Side-chain substitutions in a nanobody against a Polyangiaceae PDZ domain-containing protein

The target is a PDZ domain-containing protein from Polyangiaceae, possibly a single domain of it.

Target sequence: MSDVGSARRAKDELKAKISGEPWCVGIGVEREDGVGFIVRVSIRSGGADAARAVIPARIGGVLIKVIENDP

Starting nanobody, numbered sequentially along the chain: EVQLVESGGGVVQPGGSLRLSCAASGFTLSDYTTYWYRQAAGIERELIAYITSGGSTVYVDSVKGRFTISRDNSENTMYLQMNSLRAEDTGLYYCARRYRIIFVGGGHDTNYDHWGQGTLVTVSS

The predicted pose of the binder on its target:
């Protein structure tokens, strides 16, 4: 189960890589029931292919969840 | 645990006003698009309005100009101000967090919804 410290480090690493991308809306740490702390990335509509090309499934064992939440 | 709790419903005369609240816990409200829906007895829930993570608001035509959605991030609460209420506005009002998972840990493409319990609004003369 990932702890908050590991998730914050994973978030910071990912933020350095992607925060400037036009499809990136936000990056945060969240607690996911049954999983622990994860990194959540919010993207704009149409950004899925670009996000998949550069965002790994995990950083330092911390799960990365990519969502599109704007209609 | 993600929770959404609606409140503020009640009985009001036509032309009246109500303010609904949607208190969120287990997540930061402003990180997500959040929605107001309503449901009259025996019919499908209908979308009324939403506020995006960036703060943009969208309304369906039937409520535009009468309803205003807002958000207080310090209270982690979304509001729906309802003015000029009509009998057809009667129903159970829900807030929701809805998003599409693009991938998690290896690629899932699925929708994910959390709903509150609803708060009843009755507009009667």
């Amino acid at each position: 189960m990932s702890d908050v410290g590991s998730a914050r480090r994973a978030k910071d690493e990912l933020k350095a890589k992607i925060s400037g991308e036009p499809w990136c809306v936000g990056i945060g740490v969240e607690r996911e029931d049954g999983v622990g702390f994860i990194v959540r990335v919010s993207i704009r509509s149409g950004g899925a292919d670009a996000a998949r090309a550069v965002i790994p499934a995990r950083i330092g064992g911390v799960l990365i969840k990519v969502i599109e939440n704007d209609p | 645990e993600v929770q959404l709790v609606e409140s503020g419903g009640g009985v009001v005369q036509p032309g009246g006003s109500l303010r609904l609240s949607c208190a969120a816990s287990g997540f930061t409200l402003s990180d997500y698009t959040t929605y107001w829906y309503r449901q009259a007895a025996g019919i499908e829930r209908e979308l009324i309005a939403y506020i995006t993570s960036g703060g943009s608001t969208v309304y369906v035509d039937s409520v535009k100009g009468r309803f205003t959605i807002s958000r207080d991030n310090s209270e982690n609460t979304m509001y729906l101000q309802m003015n000029s209420l009509r009998a057809e506005d009667t129903g159970l009002y829900y807030c929701a967090r809805r998003y599409r998972i693009i991938f998690v840990g290896g690629g899932h493409d699925t929708n994910y919804d959390h709903w509150g319990q609803g708060t009843l609004v009755t507009v009667s003369s």

All structures and binding effects described here are computed predictions, and it would take experiments to confirm them.

1. What does I101V do in CDR3 of the starting nanobody, our first reference? Result: predicted binding is improved, and this variant becomes the reference. Ile101 only grazes the target's Val66 and Ile67. Valine, one carbon smaller, grazes the same pair along with Lys65. Such marginal contacts do not explain the gain.

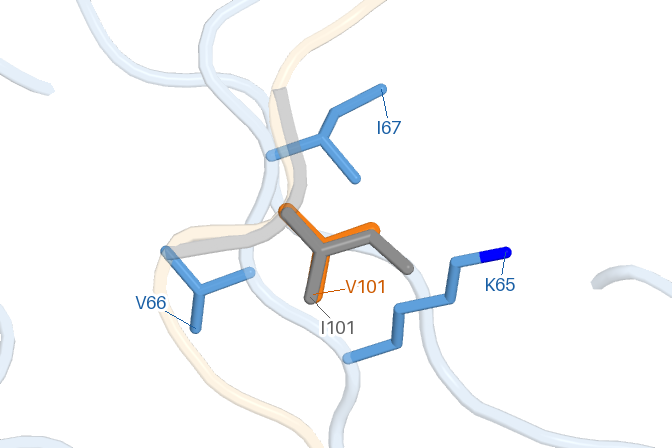
I101V beside target Lys65, Val66 and Ile67, with the old side chain in gray, the new one in orange and target residues in blue. Here and below, any dashes link polar atoms that lie close in one sampled model; the text follows the consensus of the predictions, so the two can differ.

2. How does Y50L in CDR2 fare? Result: the variant scores below the reference. The binder's Tyr50 rests against Pro71, the last residue of the target chain, and with leucine the model cannot place the nanobody reliably. Aromatic rings often stack well on proline, so the loss of that flat face may be the cost.

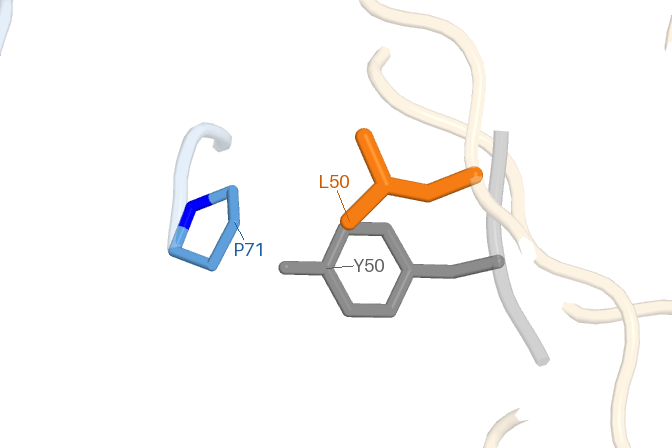
Y50L next to the target's Pro71.

3. What happens when Y112E puts an acid in CDR3? Result: predicted binding is greatly improved, and the substitution is carried forward. Tyr112 lies against the target's Lys65, whereas Glu112 forms a salt bridge with it. The binder's Val101 now settles against that lysine too. The new charge pair appears to outweigh any repulsion from the target's nearby Glu32.

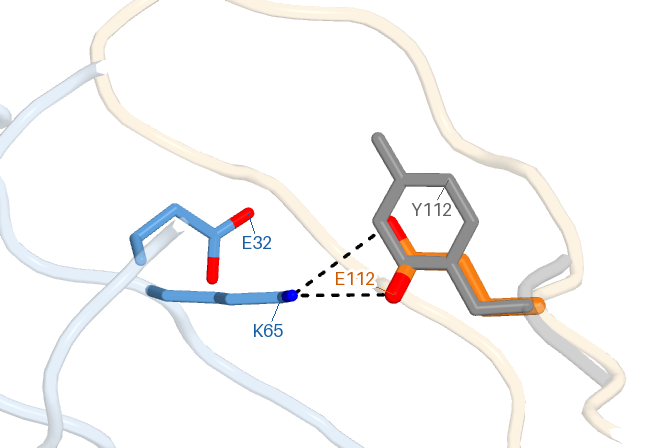
Y112E with target residues Glu32 and Lys65.

4. What is the effect of Y32L in CDR1? Result: the variant is far less likely to bind, by the model. Tyr32 hydrogen-bonds to the target's Glu30 and lies against both Glu30 and Ile67. Leucine gives these up for contact with target Asn69. Among other shifts, the binder's Arg97 gains a salt bridge to Glu30 but also nears the target's like-charged Arg40, which apparently makes a poor replacement for the tyrosine.

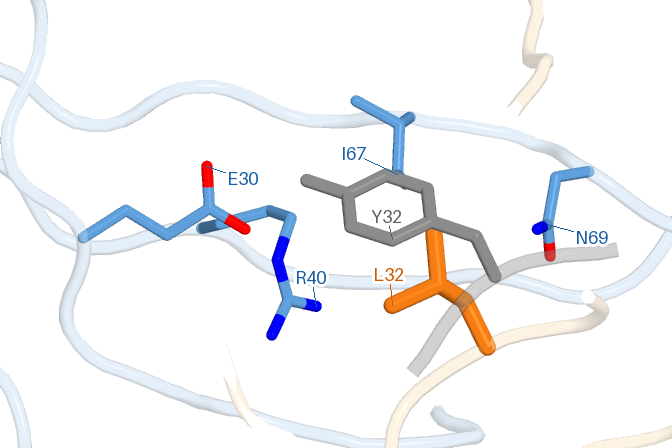
Y32L among target Glu30, Arg40, Ile67 and Asn69.

5. How does the model respond to Y99K in CDR3? Result: predicted binding is sharply reduced. Tyr99 sits against the target's Ile67 and Asn69, and the lysine variant yields no trustworthy bound structure. A flexible, charged chain is probably a poor cover for the nonpolar Ile67, though there are no new contacts to check this against.

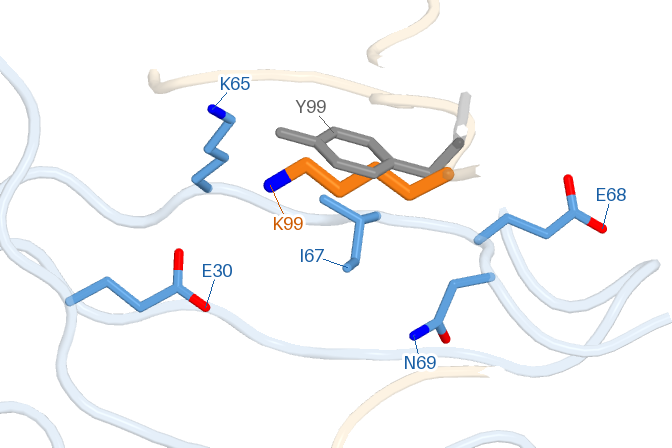
Y99K with target Glu30, Lys65, Ile67, Glu68 and Asn69.

6. What follows from shortening a CDR3 side chain with I102A? Result: the variant scores far below the reference. Ile102 reaches the target's Ile43, Ala48, Val66, Ile67 and Glu68, spanning strands and a helix. Alanine keeps the main-chain hydrogen bond to Val66 but touches none of the other four. Backbone pairing seems insufficient without a side chain to fill this largely hydrophobic site.

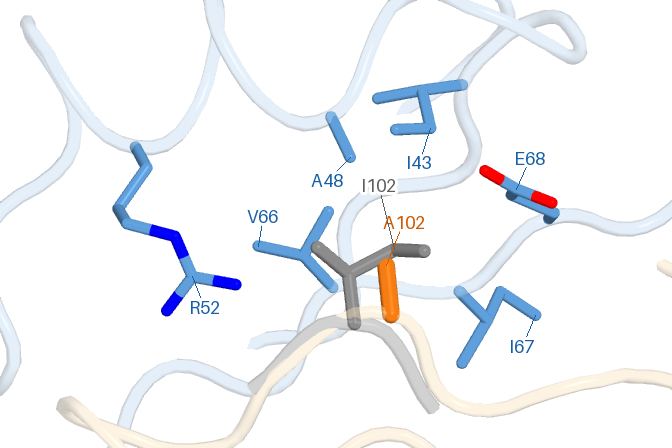
I102A amid target Ile43, Ala48, Arg52, Val66, Ile67 and Glu68.

7. Where does E112W, a large aromatic in place of the CDR3 acid, rank? Result: it is predicted to diminish binding severely. The salt bridge to the target's Lys65 disappears, tryptophan finds no lasting contact, and the binder's Val101 comes away from Lys65. Together with variant 3, this suggests that charge serves position 112 better than aromatic bulk.

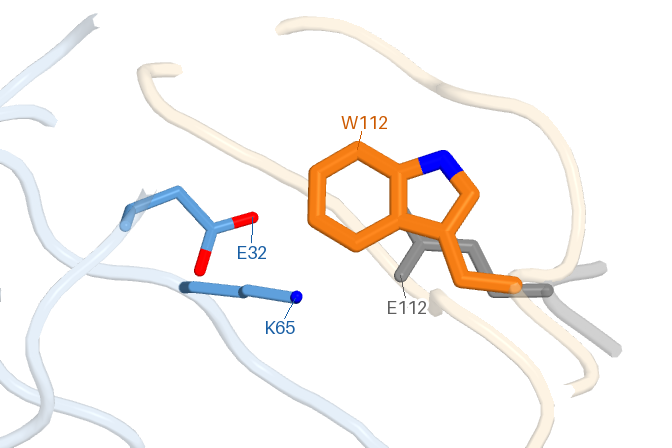
E112W near the target's Glu32 and Lys65.

8. What does Y32T, with its small hydroxyl-bearing side chain, do in CDR1? Result: predicted binding is greatly reduced. The model finds no dependable arrangement for this complex. Threonine is presumably too short to reproduce either the hydrogen bond from Tyr32 to the target's Glu30 or the ring's contact with target Ile67.

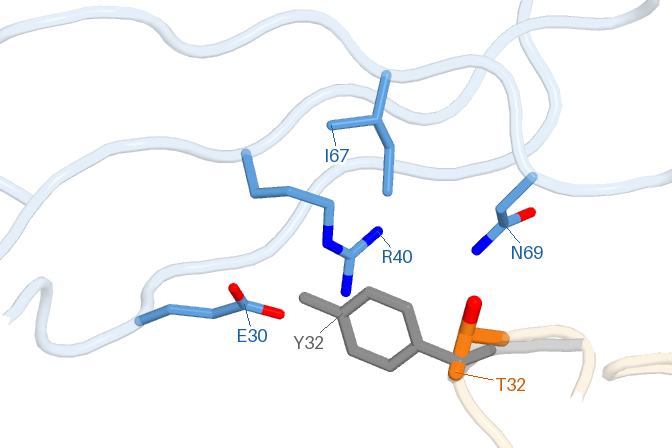
Y32T laid onto the reference pose, with target Glu30, Arg40, Ile67 and Asn69.

9. What comes of trading a CDR3 ring for an acid with F103D? Result: the variant is more likely to bind, by the model, and becomes the reference. Phe103 touches the target's Ala51, Arg52, Ile55 and Val66 and pairs with the Val66 backbone. Asp103 instead has a backbone hydrogen bond to Arg52. The binder's Val104 gains contact with target Ile55 and Ala57, while its Tyr99 and Ile102 lose some packing. The benefit may come from a resettled loop, but the contacts alone do not make that clear.

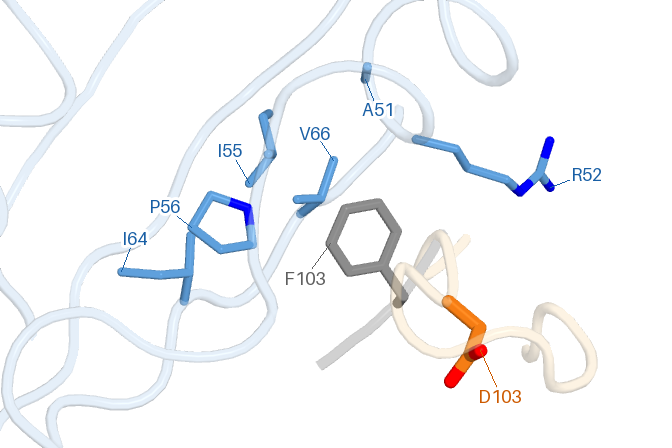
F103D with target Ala51, Arg52, Ile55, Pro56, Ile64 and Val66.

10. How does Y32L behave now that the reference carries Asp103? Result: it again scores far below the reference. Leucine once more leaves the target's Glu30 and Ile67 for Asn69. The binder's Asp31 and Thr33 lose hydrogen bonds to Asn69, and new contacts from its Phe27, Asp31 and Tyr35 do not appear to compensate. Tyrosine may help hold CDR1 in place.

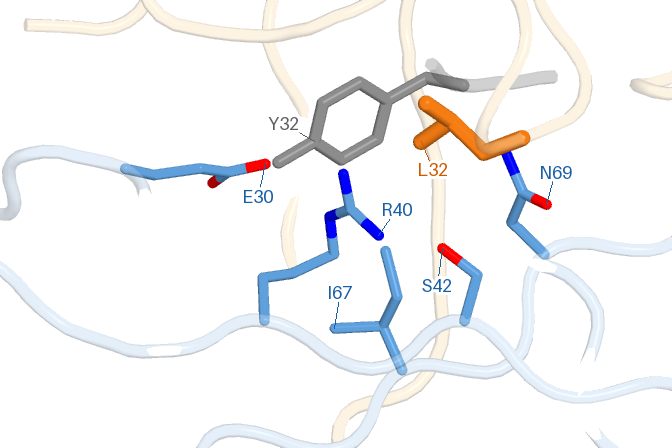
Y32L with target Glu30, Arg40, Ser42, Ile67 and Asn69.

11. What does a neighboring aspartate, V104D, do to CDR3? Result: the variant is much less likely to bind, by the model. Val104 nestles against the target's Ile55, Ala57 and Val66, while aspartate merely brushes Arg52. The binder's Thr33 also loses a backbone hydrogen bond to target Asn69. A carboxylate is costly to bury, which probably keeps it off this nonpolar patch.

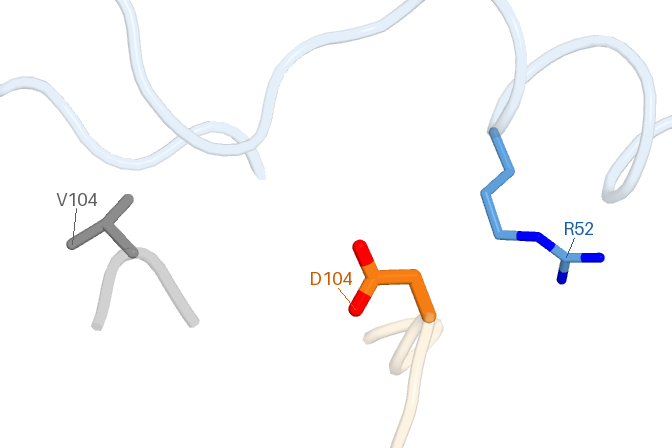
V104D beside target Arg52, with the old binder laid onto the new pose.

12. What is the effect of adding a ring to CDR2 with S53F? Result: predicted binding is essentially unchanged, so the reference keeps serine. Ser53 skims the target's Val25, Asn69 and Asp70, and phenylalanine makes fuller contact with all three. The extra packing brings no clear benefit, for reasons the contacts do not reveal.

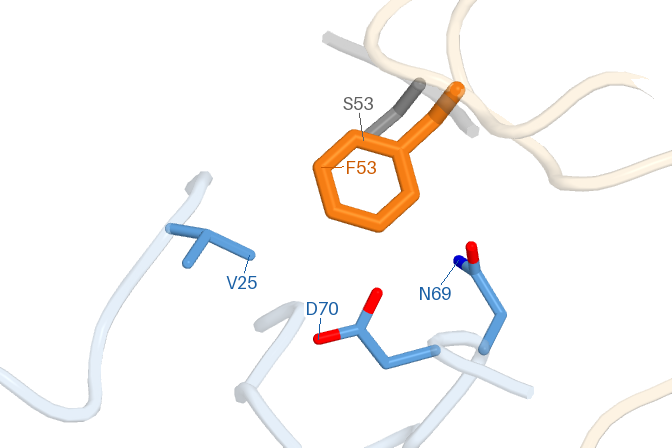
S53F facing target Val25, Asn69 and Asp70.

13. How does Y32F, which removes a hydroxyl from CDR1, compare? Result: it is predicted to diminish binding. Phenylalanine stays on the target's Ile67 and touches Asn69, but loses the hydrogen bond and packing with Glu30. The binder's Asp31 also stops packing against target Arg40. The penalty is milder than for leucine or threonine, suggesting that ring and hydroxyl both contribute.

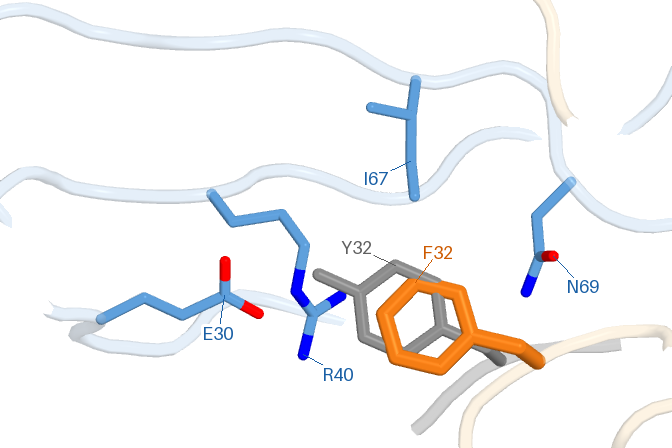
Y32F alongside target Glu30, Arg40, Ile67 and Asn69.

14. What happens when V101I returns this CDR3 position to its starting residue? Result: the variant scores about level with the reference, and valine stays. Either side chain rests on the target's Lys65. The binder's Tyr99 gains a hydrogen bond to Lys65 and contact with target Asn69, while its Thr33 loses a backbone hydrogen bond to Asn69. Valine's earlier advantage may depend on the surrounding sequence.

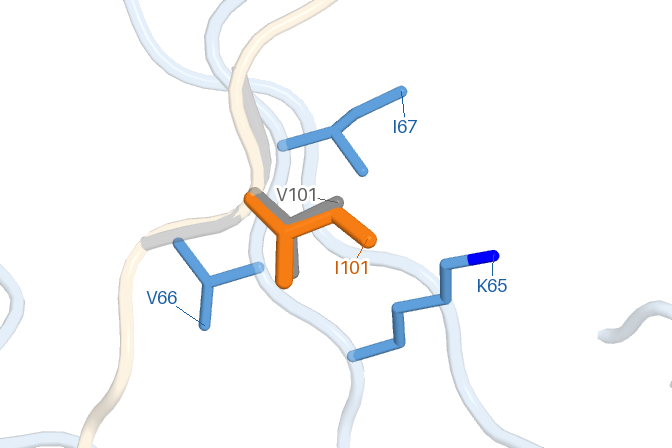
V101I next to target Lys65, Val66 and Ile67.

15. What does moving a side-chain branch with I102L do in CDR3? Result: predicted binding is reduced. Leucine keeps the target's Ala48, Arg52 and Val66, including the backbone pairing, and exchanges Glu68 for Ile43. Nearby, binder Asp103 loses its hydrogen bond to Arg52, and binder Val104 comes off target Ile55. Isoleucine's shape may therefore help position its neighbors.

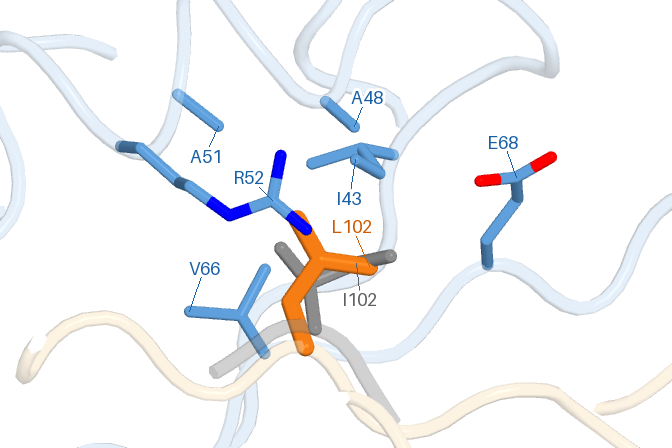
I102L amid target Ile43, Ala48, Ala51, Arg52, Val66 and Glu68.

16. How does a longer nonpolar side chain, V104L, fare in CDR3? Result: the variant is about as likely to bind, by the model, and the reference stands. Leucine retains the target's Ala57 and Val66 and touches Arg52 in place of Ile55, while binder Ile102 loses contact with target Glu68. Set beside V104D, this suggests that nonpolar character matters more here than exact size.

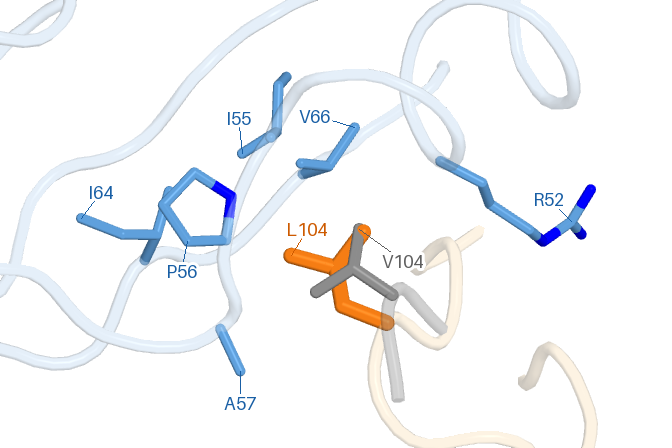
V104L with target Arg52, Ile55, Pro56, Ala57, Ile64 and Val66.

17. What about proline in CDR3, through I102P? Result: the variant scores far below the reference. No reliable complex emerges. Ile102 pairs its backbone with the target's Val66, and proline both lacks an amide hydrogen and restricts the main chain. It plausibly disrupts that pairing as well as the side-chain fit against target Ala48 and Arg52.

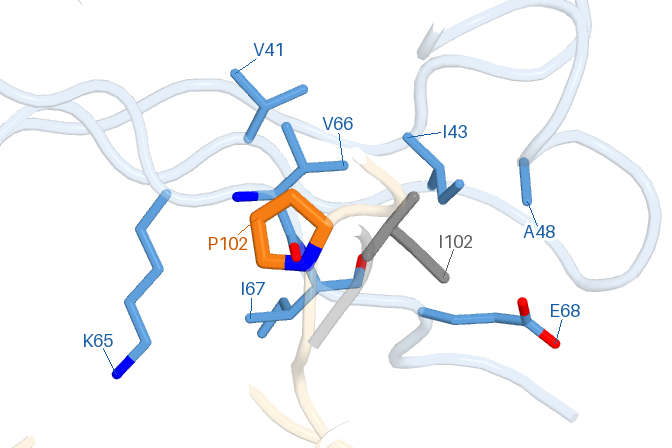
I102P laid onto the reference pose, with target Val41, Ile43, Ala48 and Lys65 through Glu68.

18. What does D109G change in CDR3? Result: it is predicted to diminish binding greatly. Asp109 forms a salt bridge with Arg52 on a target helix, and glycine has no persistent contact with the target. The lost charge pair is the simplest explanation, although glycine may also loosen the loop.

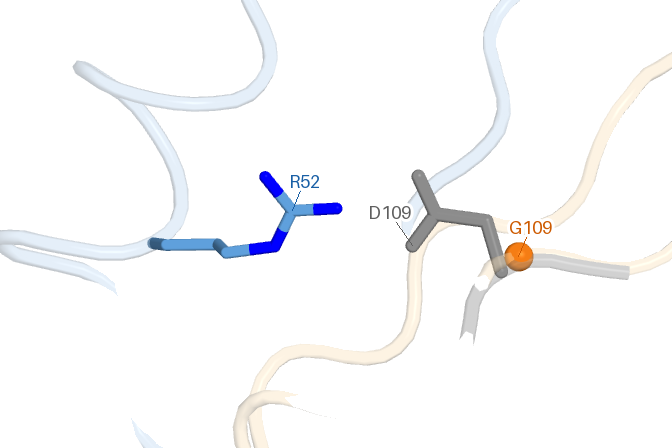
D109G beside the target's Arg52.

19. How does T52A in CDR2 compare with the reference? Result: predicted binding is about the same, and the substitution is not adopted. The binder's Thr52 makes only glancing contact with the target's Asp70, and alanine makes no steady contact at all. This position seems to contribute little to the interface.

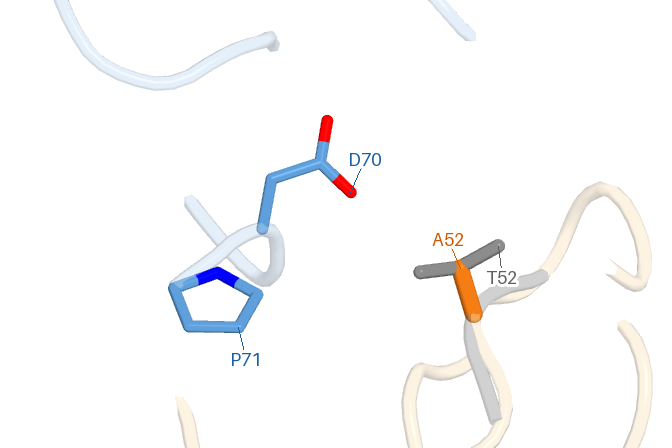
T52A near target Asp70 and Pro71.

The best design overall is variant 9, which carries I101V, Y112E and F103D. It scores far above the starting nanobody, and its interface is predicted with confidence.

Final sequence: EVQLVESGGGVVQPGGSLRLSCAASGFTLSDYTTYWYRQAAGIERELIAYITSGGSTVYVDSVKGRFTISRDNSENTMYLQMNSLRAEDTGLYYCARRYRVIDVGGGHDTNEDHWGQGTLVTVSS

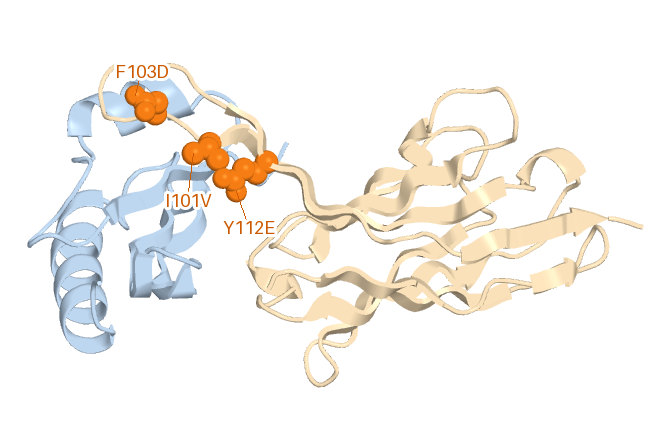
The whole final complex, with the target in pale blue, the binder in pale orange and the side chains that differ from the start as orange spheres.

The predictions favor a binder whose CDR3 runs along the target strand from Lys65 to Glu68, with binder Arg100 and Ile102 pairing backbone to backbone with target Glu68 and Val66. Isoleucine is the best of the residues tried at binder position 102, and position 104 suits a nonpolar side chain, either valine or leucine. Acids at binder positions 109 and 112 are favored opposite the target's Arg52 and Lys65. Aspartate also beats phenylalanine at 103, although its modelled contact is a backbone hydrogen bond rather than a salt bridge.

The model also prefers to keep three binder tyrosines: Tyr32, with its ring and hydroxyl at target Glu30 and Ile67, Tyr99 over Ile67, and Tyr50 against Pro71. There is more freedom at binder positions 52, 53 and 101, where the alternatives tried on the final sequence make little difference.

The predictions argue against shrinking Ile102 or replacing it with proline, putting an acid at 104 or a lysine at 99, swapping Tyr32 or Tyr50 for smaller residues, and giving up either CDR3 salt bridge.